User: The target is a GIY-YIG nuclease family protein from the Bacteroidota/Chlorobiota group.

Target sequence: MNFVYVLKSQQDGKRYIGLTNNLEKRLRQHNSGKVKSTKNRRPFSLVYYEEFEDRSEAAQREKFFKTGKGREFLNNKLMVL

Starting antibody Fv, numbered sequentially along each chain: VH: QVQLVQSGAELKKPGSSVKVSCKASGYTFDVYPINWVKQAPGQGLEWIGRILTNTDTTHYNQDFKDKATLTVDKSTNTAYMELSSLRSEDTAVYYCARSLIYTIYDWGQGTLVTVSS VL: DIQMTQSPSTLSASVGDRVTITCKASENIDEELSWYQQKPGKAPKLLIYGASFLQTGVPSRFSGSGSGTDFTLTISSLQPDDFATYYCGQNYSDVNTFGQGTKVEVK

Folding the sequences together gives this model.
Amino acid sequence: MNFVYVLKSQQDGKRYIGLTNNLEKRLRQHNSGKVKSTKNRRPFSLVYYEEFEDRSEAAQREKFFKTGKGREFLNNKLMVL
Amino acid sequence: QVQLVQSGAELKKPGSSVKVSCKASGYTFDVYPINWVKQAPGQGLEWIGRILTNTDTTHYNQDFKDKATLTVDKSTNTAYMELSSLRSEDTAVYYCARSLIYTIYDWGQGTLVTVSS
Amino acid sequence: DIQMTQSPSTLSASVGDRVTITCKASENIDEELSWYQQKPGKAPKLLIYGASFLQTGVPSRFSGSGSGTDFTLTISSLQPDDFATYYCGQNYSDVNTFGQGTKVEVK
């Protein structure tokens, strides 16, 4: 199973988008300071994810979330009460 | 604090159905999956399935695929499990449980379903 | 499905004893294993996740170890509150599975 995930930094309030095959382990790595790109933005909370059996589809979805349309999707999804 | 409050005990006849509710509070409902777990009297834990509350995607244990149906109502932060064609071996305590992804962190108090003739 | 086998099924112990429970997976699950405690009439409670991480509020006498297929829960000095049934559960696949349980009872 592949996961495209969205974190929110409690330090800067900004999102982080990633791809992994083990989301629980990856979240622990982010919050323990083992990920260089996010070390100084800890702690993080998980705010959204999607599952994919196909890694290629997951990679395409990750790229989509980093586009303007992808940000609009996430803004609408995460503002739903 | 995370709370999962389940509906009350049920006494059912063979061949009927039952719908158990699980109302969640204390966290963002549509981020974390809800799982359902069976525990027959004096027995261990048996995972029934999981519903992803963000996409309504369901994953079932093959043994429960024709027995259980999992749904959610996001407007009330409530998960449901419906058991069909009840038989005596369906007599158990049923738990709802919140997972991060697959790891279960929080459990409801359980719902006793008794199936007797 | 990944089968989980616990040993022993029942364990008699006294307060102060070091208690060890093992769990074996039928295939590699990396460190994706959890330990649960359950007392009669109550829901299970998470003790350990990711094989070795202690859940908040769980006493430090509990510890977990292992990776791959072989895992251990240890209670360093058994307390009266620790008489309960313990389950392992794997969190590696999208089909969760549990061990059959280990009952820890008064010797």
């Amino acid at each position: 199973m592949n996961f495209v995930y969205v974190l929110k930094s409690q330090q800067d309030g900004k999102r982080y988008i990633g791809l992994t095959n083990n989301l629980e382990k990856r979240l622990r790595q982010h919050n323990s300071g083992k990920v260089k790109s996010t070390k100084n933005r800890r702690p993080f909370s998980l705010v959204y994810y999607e599952e994919f059996e196909d890694r290629s589809e997951a990679a395409q979805r990750e790229k989509f979330f980093k586009t303007g349309k992808g940000r609009e999707f996430l803004n609408n999804k995460l503002m739903v009460l | 604090q995370v709370q999962l409050v389940q509906s009350g005990a049920e006494l059912k006849k063979p061949g009927s159905s039952v719908k158990v509710s699980c109302k969640a509070s204390g966290y963002t409902f549509d981020v974390y999956p809800i799982n359902w777990v069976k525990q027959a009297p004096g027995q261990g834990l048996e995972w029934i399935g999981r519903i992803l509350t963000n996409t309504d995607t369901t994953h079932y244990n093959q043994d429960f695929k024709d027995k259980a149906t999992l749904t959610v109502d996001k407007s009330t932060n409530t998960a449901y499990m419906e058991l069909s064609s009840l038989r005596s071996e369906d007599t158990a305590v049923y738990y709802c449980a919140r997972s991060l992804i697959y790891t279960i962190y929080d459990w409801g108090q359980g719902t006793l379903v008794t199936v007797s003739s | 499905d990944i089968q989980m086998t616990q040993s022993p099924s029942t364990l008699s112990a006294s307060v102060g004893d070091r208690v060890t429970i093992t769990c074996k997976a039928s295939e590699n699950i990396d460190e994706e294993l959890s330990w649960y405690q359950q007392k009669p009439g109550k829901a299970p409670k998470l003790l350990i996740y990711g094989a070795s991480f202690l859940q908040t509020g769980v006493p430090s006498r509990f510890s977990g170890s292992g990776s791959g297929t072989d895992f251990t829960l240890t209670i360093s000095s058994l307390q009266p509150d620790d008489f309960a049934t313990y389950y392992c559960g794997q969190n590696y696949s999208d089909v969760n599975t549990f061990g059959q349980g280990t009952k820890v009872e008064v010797k």

Reply: Every structure here is predicted, and every verdict on binding is computed from those structures rather than measured.

User: Does heavy P33L + heavy T103A + light Y49D improve affinity over the starting design? Heavy Thr103 hydrogen-bonds to target Glu24 through backbone and side chain, while heavy Pro33 and light Tyr49 graze target Tyr49 and Arg28, respectively.

Reply: No, predicted affinity is far poorer, and no reliable pose emerges. Alanine lacks the hydroxyl that bonds to target Glu24, which may matter, but any of these mutations could be responsible.

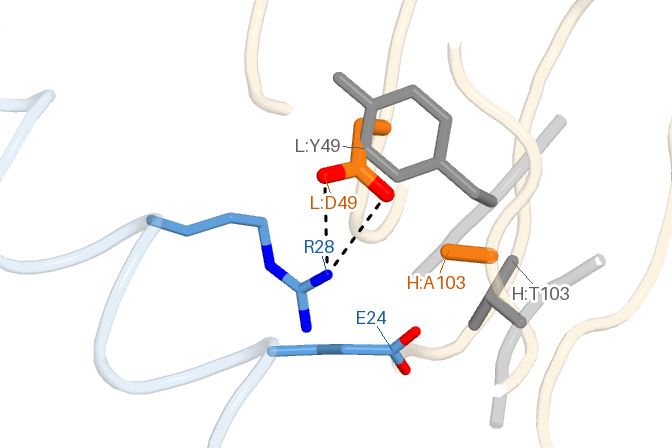
Heavy T103A and light Y49D near target Glu24 and Arg28, with old side chains gray, new ones orange and target residues blue. Each close-up shows one of several predicted models, with close polar atoms joined by dashes; the text follows the consensus of the predictions, so the two can differ.

User: Does heavy D30W + I101M undermine the current lead? Heavy Asp30 has no steady contact, whereas heavy Ile101 nestles against target Phe3, Leu23, Glu24 and Tyr49, its backbone bonding to that glutamate.

Reply: Yes, it severely undermines predicted binding, leaving no trustworthy pose. Long, flexible methionine may fit this largely hydrophobic patch poorly, though the tryptophan's effect cannot be separated.

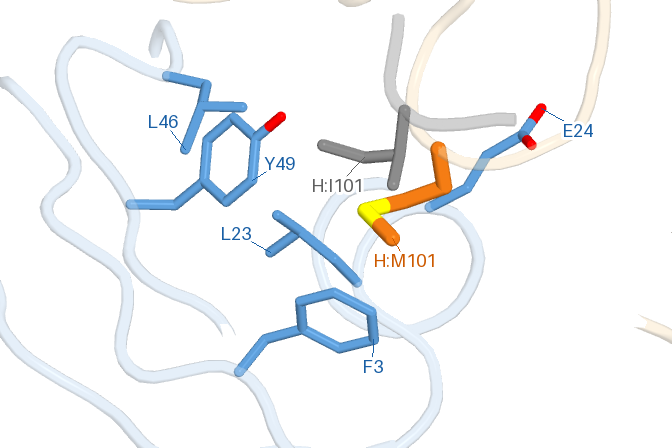
Heavy I101M among target Phe3, Leu23, Glu24 and Tyr49.

User: Can you tell whether heavy I101P + heavy Y102H + light D94Y damages the interface? Heavy Ile101 and Tyr102 both bond to target Glu24 through their backbones, and light Asp94 brushes target Met1.

Reply: Yes, binding is predicted to suffer. Heavy Pro101 keeps the hydrophobic packing and light Tyr94 meets target Met1, Glu51 and Glu53, but both backbone bonds vanish. Proline has no amide hydrogen to donate, which plausibly loosens heavy CDR3's hold on target Glu24.

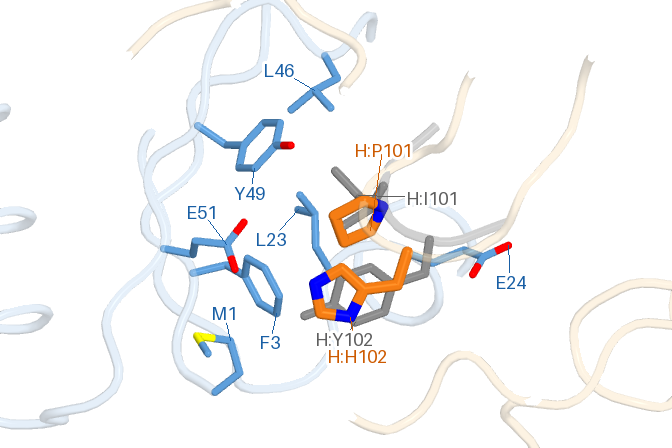
Heavy I101P and Y102H near target Phe3, Leu23, Glu24, Tyr49 and Glu51.

User: Were the binder to carry heavy Y32M + L52K + T103Y, how would it fare? The old residues respectively skim target Leu46, rest against target Glu51 and bond to target Glu24.

Reply: It is predicted to fare worse than the current lead. Heavy Lys52 forms a salt bridge with target Glu51, and heavy Tyr103 keeps the backbone bond but loses the side-chain one. The pose shifts, and heavy Asn54 loses its bond to target Tyr49's backbone. These losses may outweigh the charge pairing.

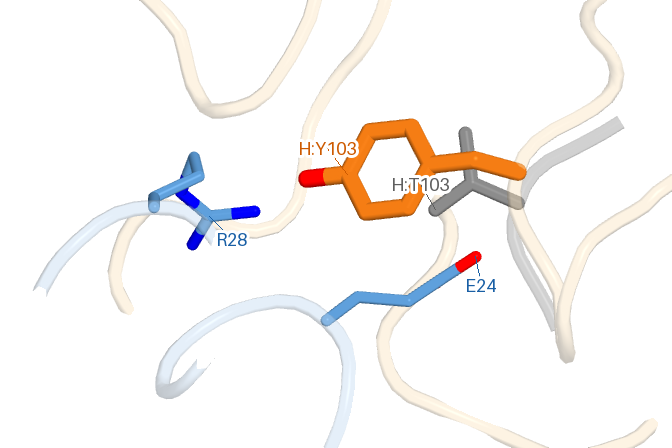
Heavy T103Y beside target Glu24 and Arg28.

User: Does light E32Y + F53Y give better affinity? Light Glu32 hydrogen-bonds to target Asn22 and pairs with target Arg28, but lies near the like-charged target Glu24. Light Phe53 leans on that arginine.

Reply: No, computed affinity is poorer. Light Tyr32 still bonds to target Asn22, and light Tyr53 preserves the ring contact. Trading the salt bridge for a bulky ring at light position 32 may be the cost.

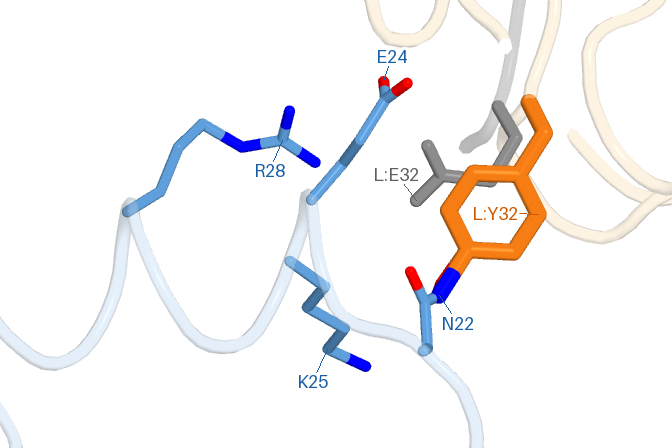
Light E32Y near target Asn22, Glu24, Lys25 and Arg28.

User: Does light G50F + F53R undermine what the current lead does well? Both sit in light CDR2 by target Arg28, the glycine just reaching it and the phenylalanine lying against it.

Reply: Yes, it undermines modelled binding. Both new side chains press against target Arg28, but light Arg53 puts positive charge beside positive charge, so repulsion probably contributes.

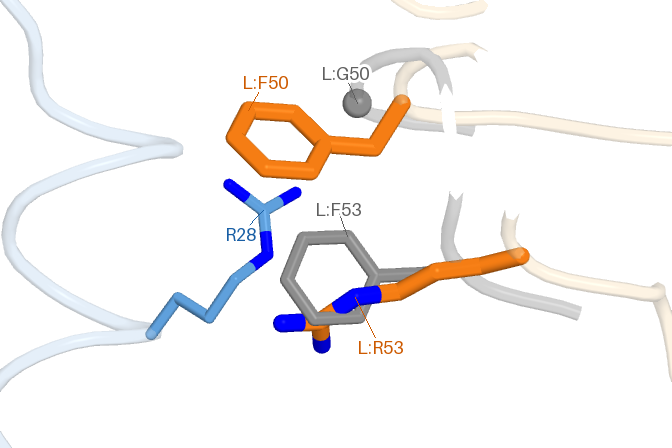
Light G50F and F53R around target Arg28.

User: Would heavy D30L + P33F damage the interface? In heavy CDR1, Asp30 has no lasting partner and Pro33 only grazes target Tyr49.

Reply: Yes, binding is expected to suffer. Heavy Leu30 reaches target Leu81, but heavy Phe33 adds no packing, and heavy Leu52 and Asn54 lose their holds on target Glu51 and Tyr49. The large ring may disturb neighboring heavy CDR2.

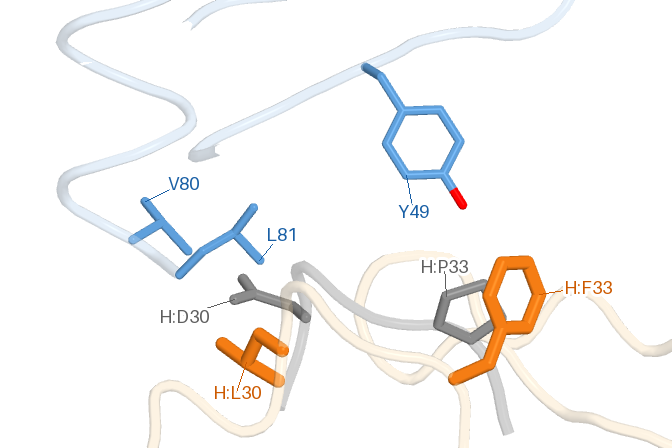
Heavy D30L and P33F near target Tyr49, Val80 and Leu81.

User: How would the binder fare with heavy L100M + heavy I101E + light E31I? Heavy Leu100 lies against target Glu24 and Leu27, heavy Ile101 fills the hydrophobic patch, and light Glu31 brushes target Lys25.

Reply: Far worse than the current lead, by prediction, with no dependable pose. Heavy Glu101 is the chemical suspect, since it would put a charge among hydrophobic residues and next to target Glu24, but this step does not isolate it.

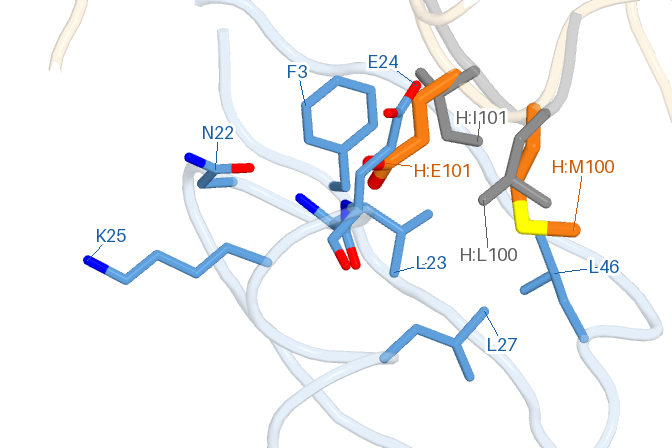
Heavy L100M and I101E laid onto the earlier design's pose, near target Phe3, Leu23, Glu24 and Leu27.

User: Does heavy V31Y + light E32Q + light G50Q improve affinity? Heavy Val31 touches target Leu46 and Val47, light Glu32 engages target Asn22 and Arg28, and light Gly50 skims that arginine.

Reply: No, predicted affinity is poorer. In a shifted pose, heavy Tyr31 meets target Ser45 instead. Light Gln50 rests on target Arg28, while light Gln32 loses the hydrogen bond and salt bridge. Tyrosine may be too large for valine's spot.

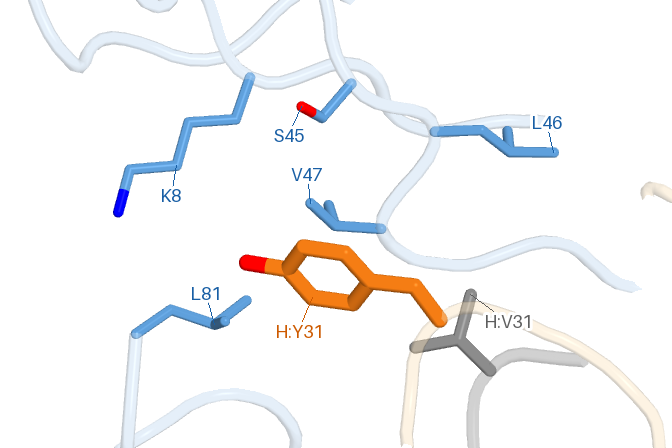
Heavy V31Y near target Ser45, Leu46 and Val47.

User: Does heavy I101V + light E32S undermine the current lead? The isoleucine occupies the patch around target Phe3, and the glutamate sits among target Asn22, Glu24 and Arg28.

Reply: No, it builds on it, with better predicted binding, and both mutations carry forward. Heavy Val101 keeps isoleucine's packing and backbone bond, light Ser32 just touches target Asn22, and heavy Tyr102 gains a hydrogen bond to target Glu51. Serine gives up the salt bridge but may ease repulsion from target Glu24. Tyrosine and glutamine also remove that charge, so serine's small size, or the valine, may make the difference.

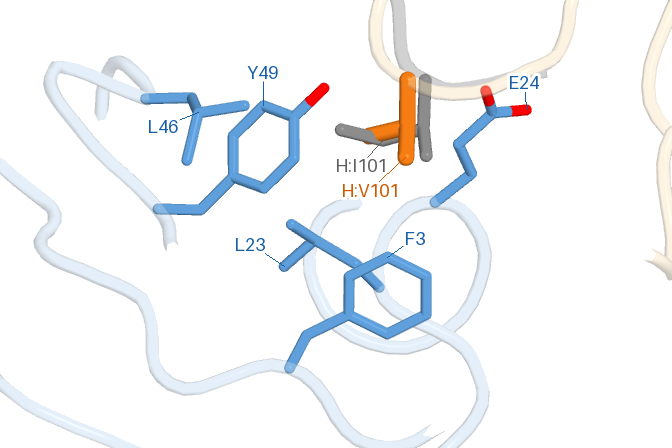
Heavy I101V among target Phe3, Leu23, Glu24 and Tyr49.

User: Can you tell whether heavy N54S + light S32I harms the interface? Heavy Asn54 now rests on target Tyr48, with a backbone bond to target Lys77, and light Ser32 grazes target Asn22.

Reply: Yes, modelled binding suffers. Heavy Ser54 keeps both contacts and light Ile32 settles against target Asn22, though heavy Leu52 leaves target Glu51. The contacts do not clearly explain the decline.

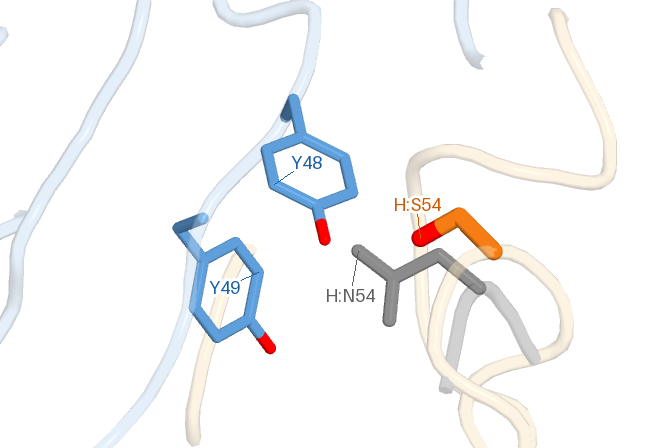
Heavy N54S near target Tyr48 and Tyr49.

User: Were the binder to carry heavy L100Y + light E31R, how would it compare? The leucine contacts target Glu24 and Leu27, and the glutamate skims target Lys25.

Reply: It is expected to trail the current lead. Heavy Tyr100 lies against target Leu27 and Leu46, and light Arg31 finds no steady partner. Heavy Val101 loses its bond to target Glu24 and its packing with target Tyr49, suggesting that accommodating tyrosine disturbs its neighbor.

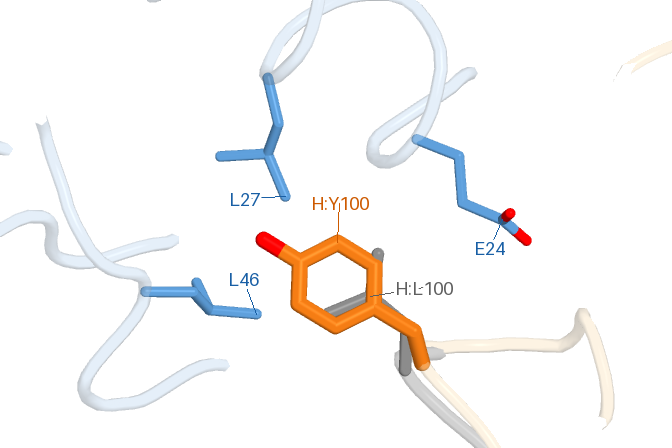
Heavy L100Y near target Glu24, Leu27 and Leu46.

User: Does heavy L100N + light Y49W give better affinity? This replaces the same leucine against target Glu24 and Leu27, plus a framework tyrosine at the edge of target Arg28.

Reply: No, computed affinity is far poorer, with no credible pose. Polar asparagine probably suits the surface around target Leu27 badly, though tryptophan's bulk could also interfere.

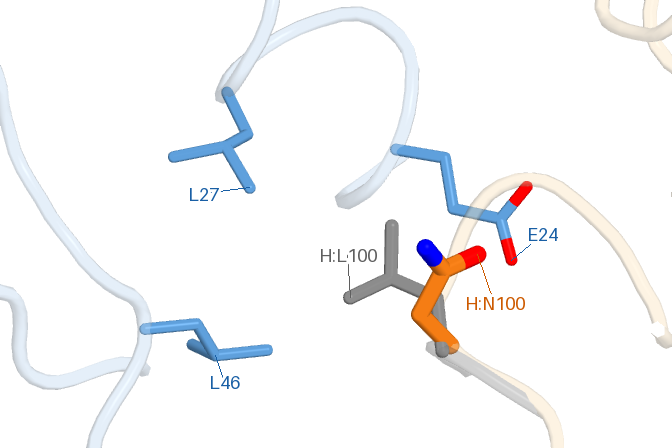
Heavy L100N laid onto the earlier design's pose, near target Glu24, Leu27 and Leu46.

User: Does heavy P33S + light F53Y undercut the current lead? The proline grazes target Tyr49, and the phenylalanine leans on target Arg28.

Reply: No, predicted binding improves, and both mutations are kept. The new residues make much the same contacts as the old. Elsewhere, heavy Val31 gains target Tyr49, heavy Leu100 gains target Leu46, and heavy Lys74 no longer sits near the like-charged target Lys77, although some heavy CDR2 packing goes. Serine may let the loops settle differently, but neither mutation is tested alone.

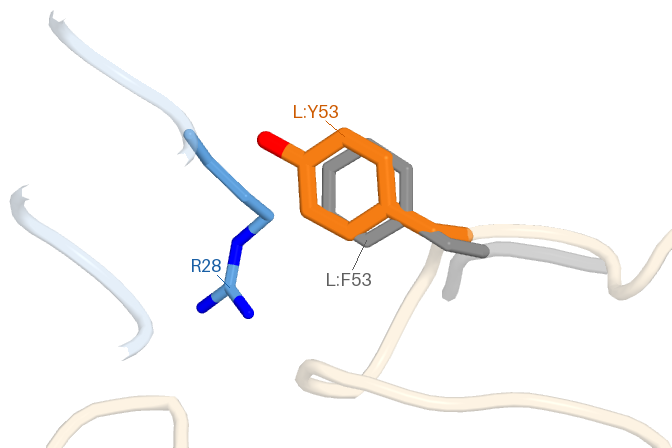
Light F53Y beside target Arg28.

User: Would heavy T55F + T57I + L100F damage the interface? Heavy Thr55 brushes target Tyr48, heavy Thr57 has no stable contact, and heavy Leu100 now rests on target Leu46.

Reply: No, binding is predicted to benefit, and this becomes the current lead. Heavy Phe55 covers target Tyr48, Tyr49 and Leu81, heavy Ile57 meets target Tyr49 and Glu51, and heavy Phe100 spans target Leu27 and Leu46. Heavy Asp56 gains a salt bridge to target Lys77. Broader hydrophobic burial plausibly outweighs reduced packing by heavy Val31 and the loss of heavy Thr103's backbone bond.

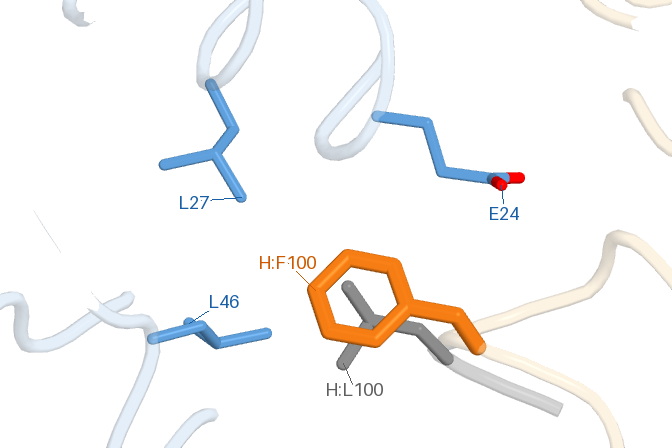
Heavy L100F near target Glu24, Leu27 and Leu46.

User: Which design is best overall?

Reply: The one with heavy P33S + T55F + T57I + L100F + I101V and light E32S + F53Y. It is predicted to bind far better than the start, with a confidently modelled interface.

Final sequence: VH: QVQLVQSGAELKKPGSSVKVSCKASGYTFDVYSINWVKQAPGQGLEWIGRILTNFDITHYNQDFKDKATLTVDKSTNTAYMELSSLRSEDTAVYYCARSFVYTIYDWGQGTLVTVSS VL: DIQMTQSPSTLSASVGDRVTITCKASENIDESLSWYQQKPGKAPKLLIYGASYLQTGVPSRFSGSGSGTDFTLTISSLQPDDFATYYCGQNYSDVNTFGQGTKVEVK

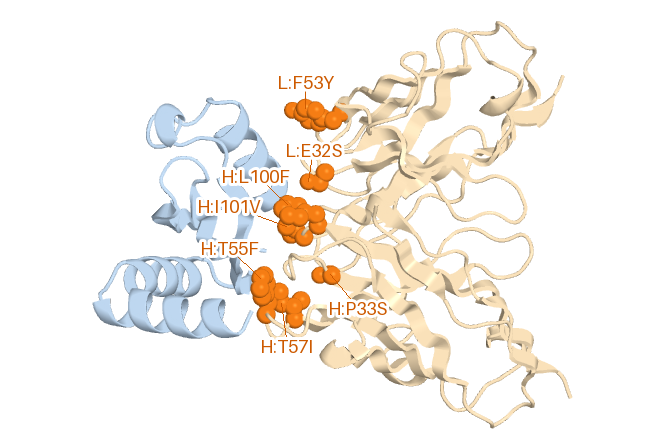
The final complex, with the target pale blue, the binder pale orange and side chains that differ from the start as orange spheres.

User: What does this target want from a binder?

Reply: The predictions favor hydrophobic packing edged with polar bonds, though individual preferences are inferred from grouped mutations. In heavy CDR3, that means nonpolar Phe100 against target Leu27 and Leu46, compact, branched Val101 against target Phe3 and Leu23, and Tyr102 and Thr103 hydrogen-bonding to target Glu51 and Glu24, respectively. In heavy CDR2, hydrophobic Phe55 and Ile57 cover the strand around target Tyr49, while acidic Asp56 pairs with target Lys77. The light chain does best with small, polar Ser32 at target Asn22 and aromatic Tyr53 on target Arg28.

The predictions disfavor designs with proline, charge or a long chain at heavy 101, polar groups at heavy 100, or threonine replaced at heavy 103. They also argue against bulk at heavy 33 or light 32, and against positive charge facing target Arg28.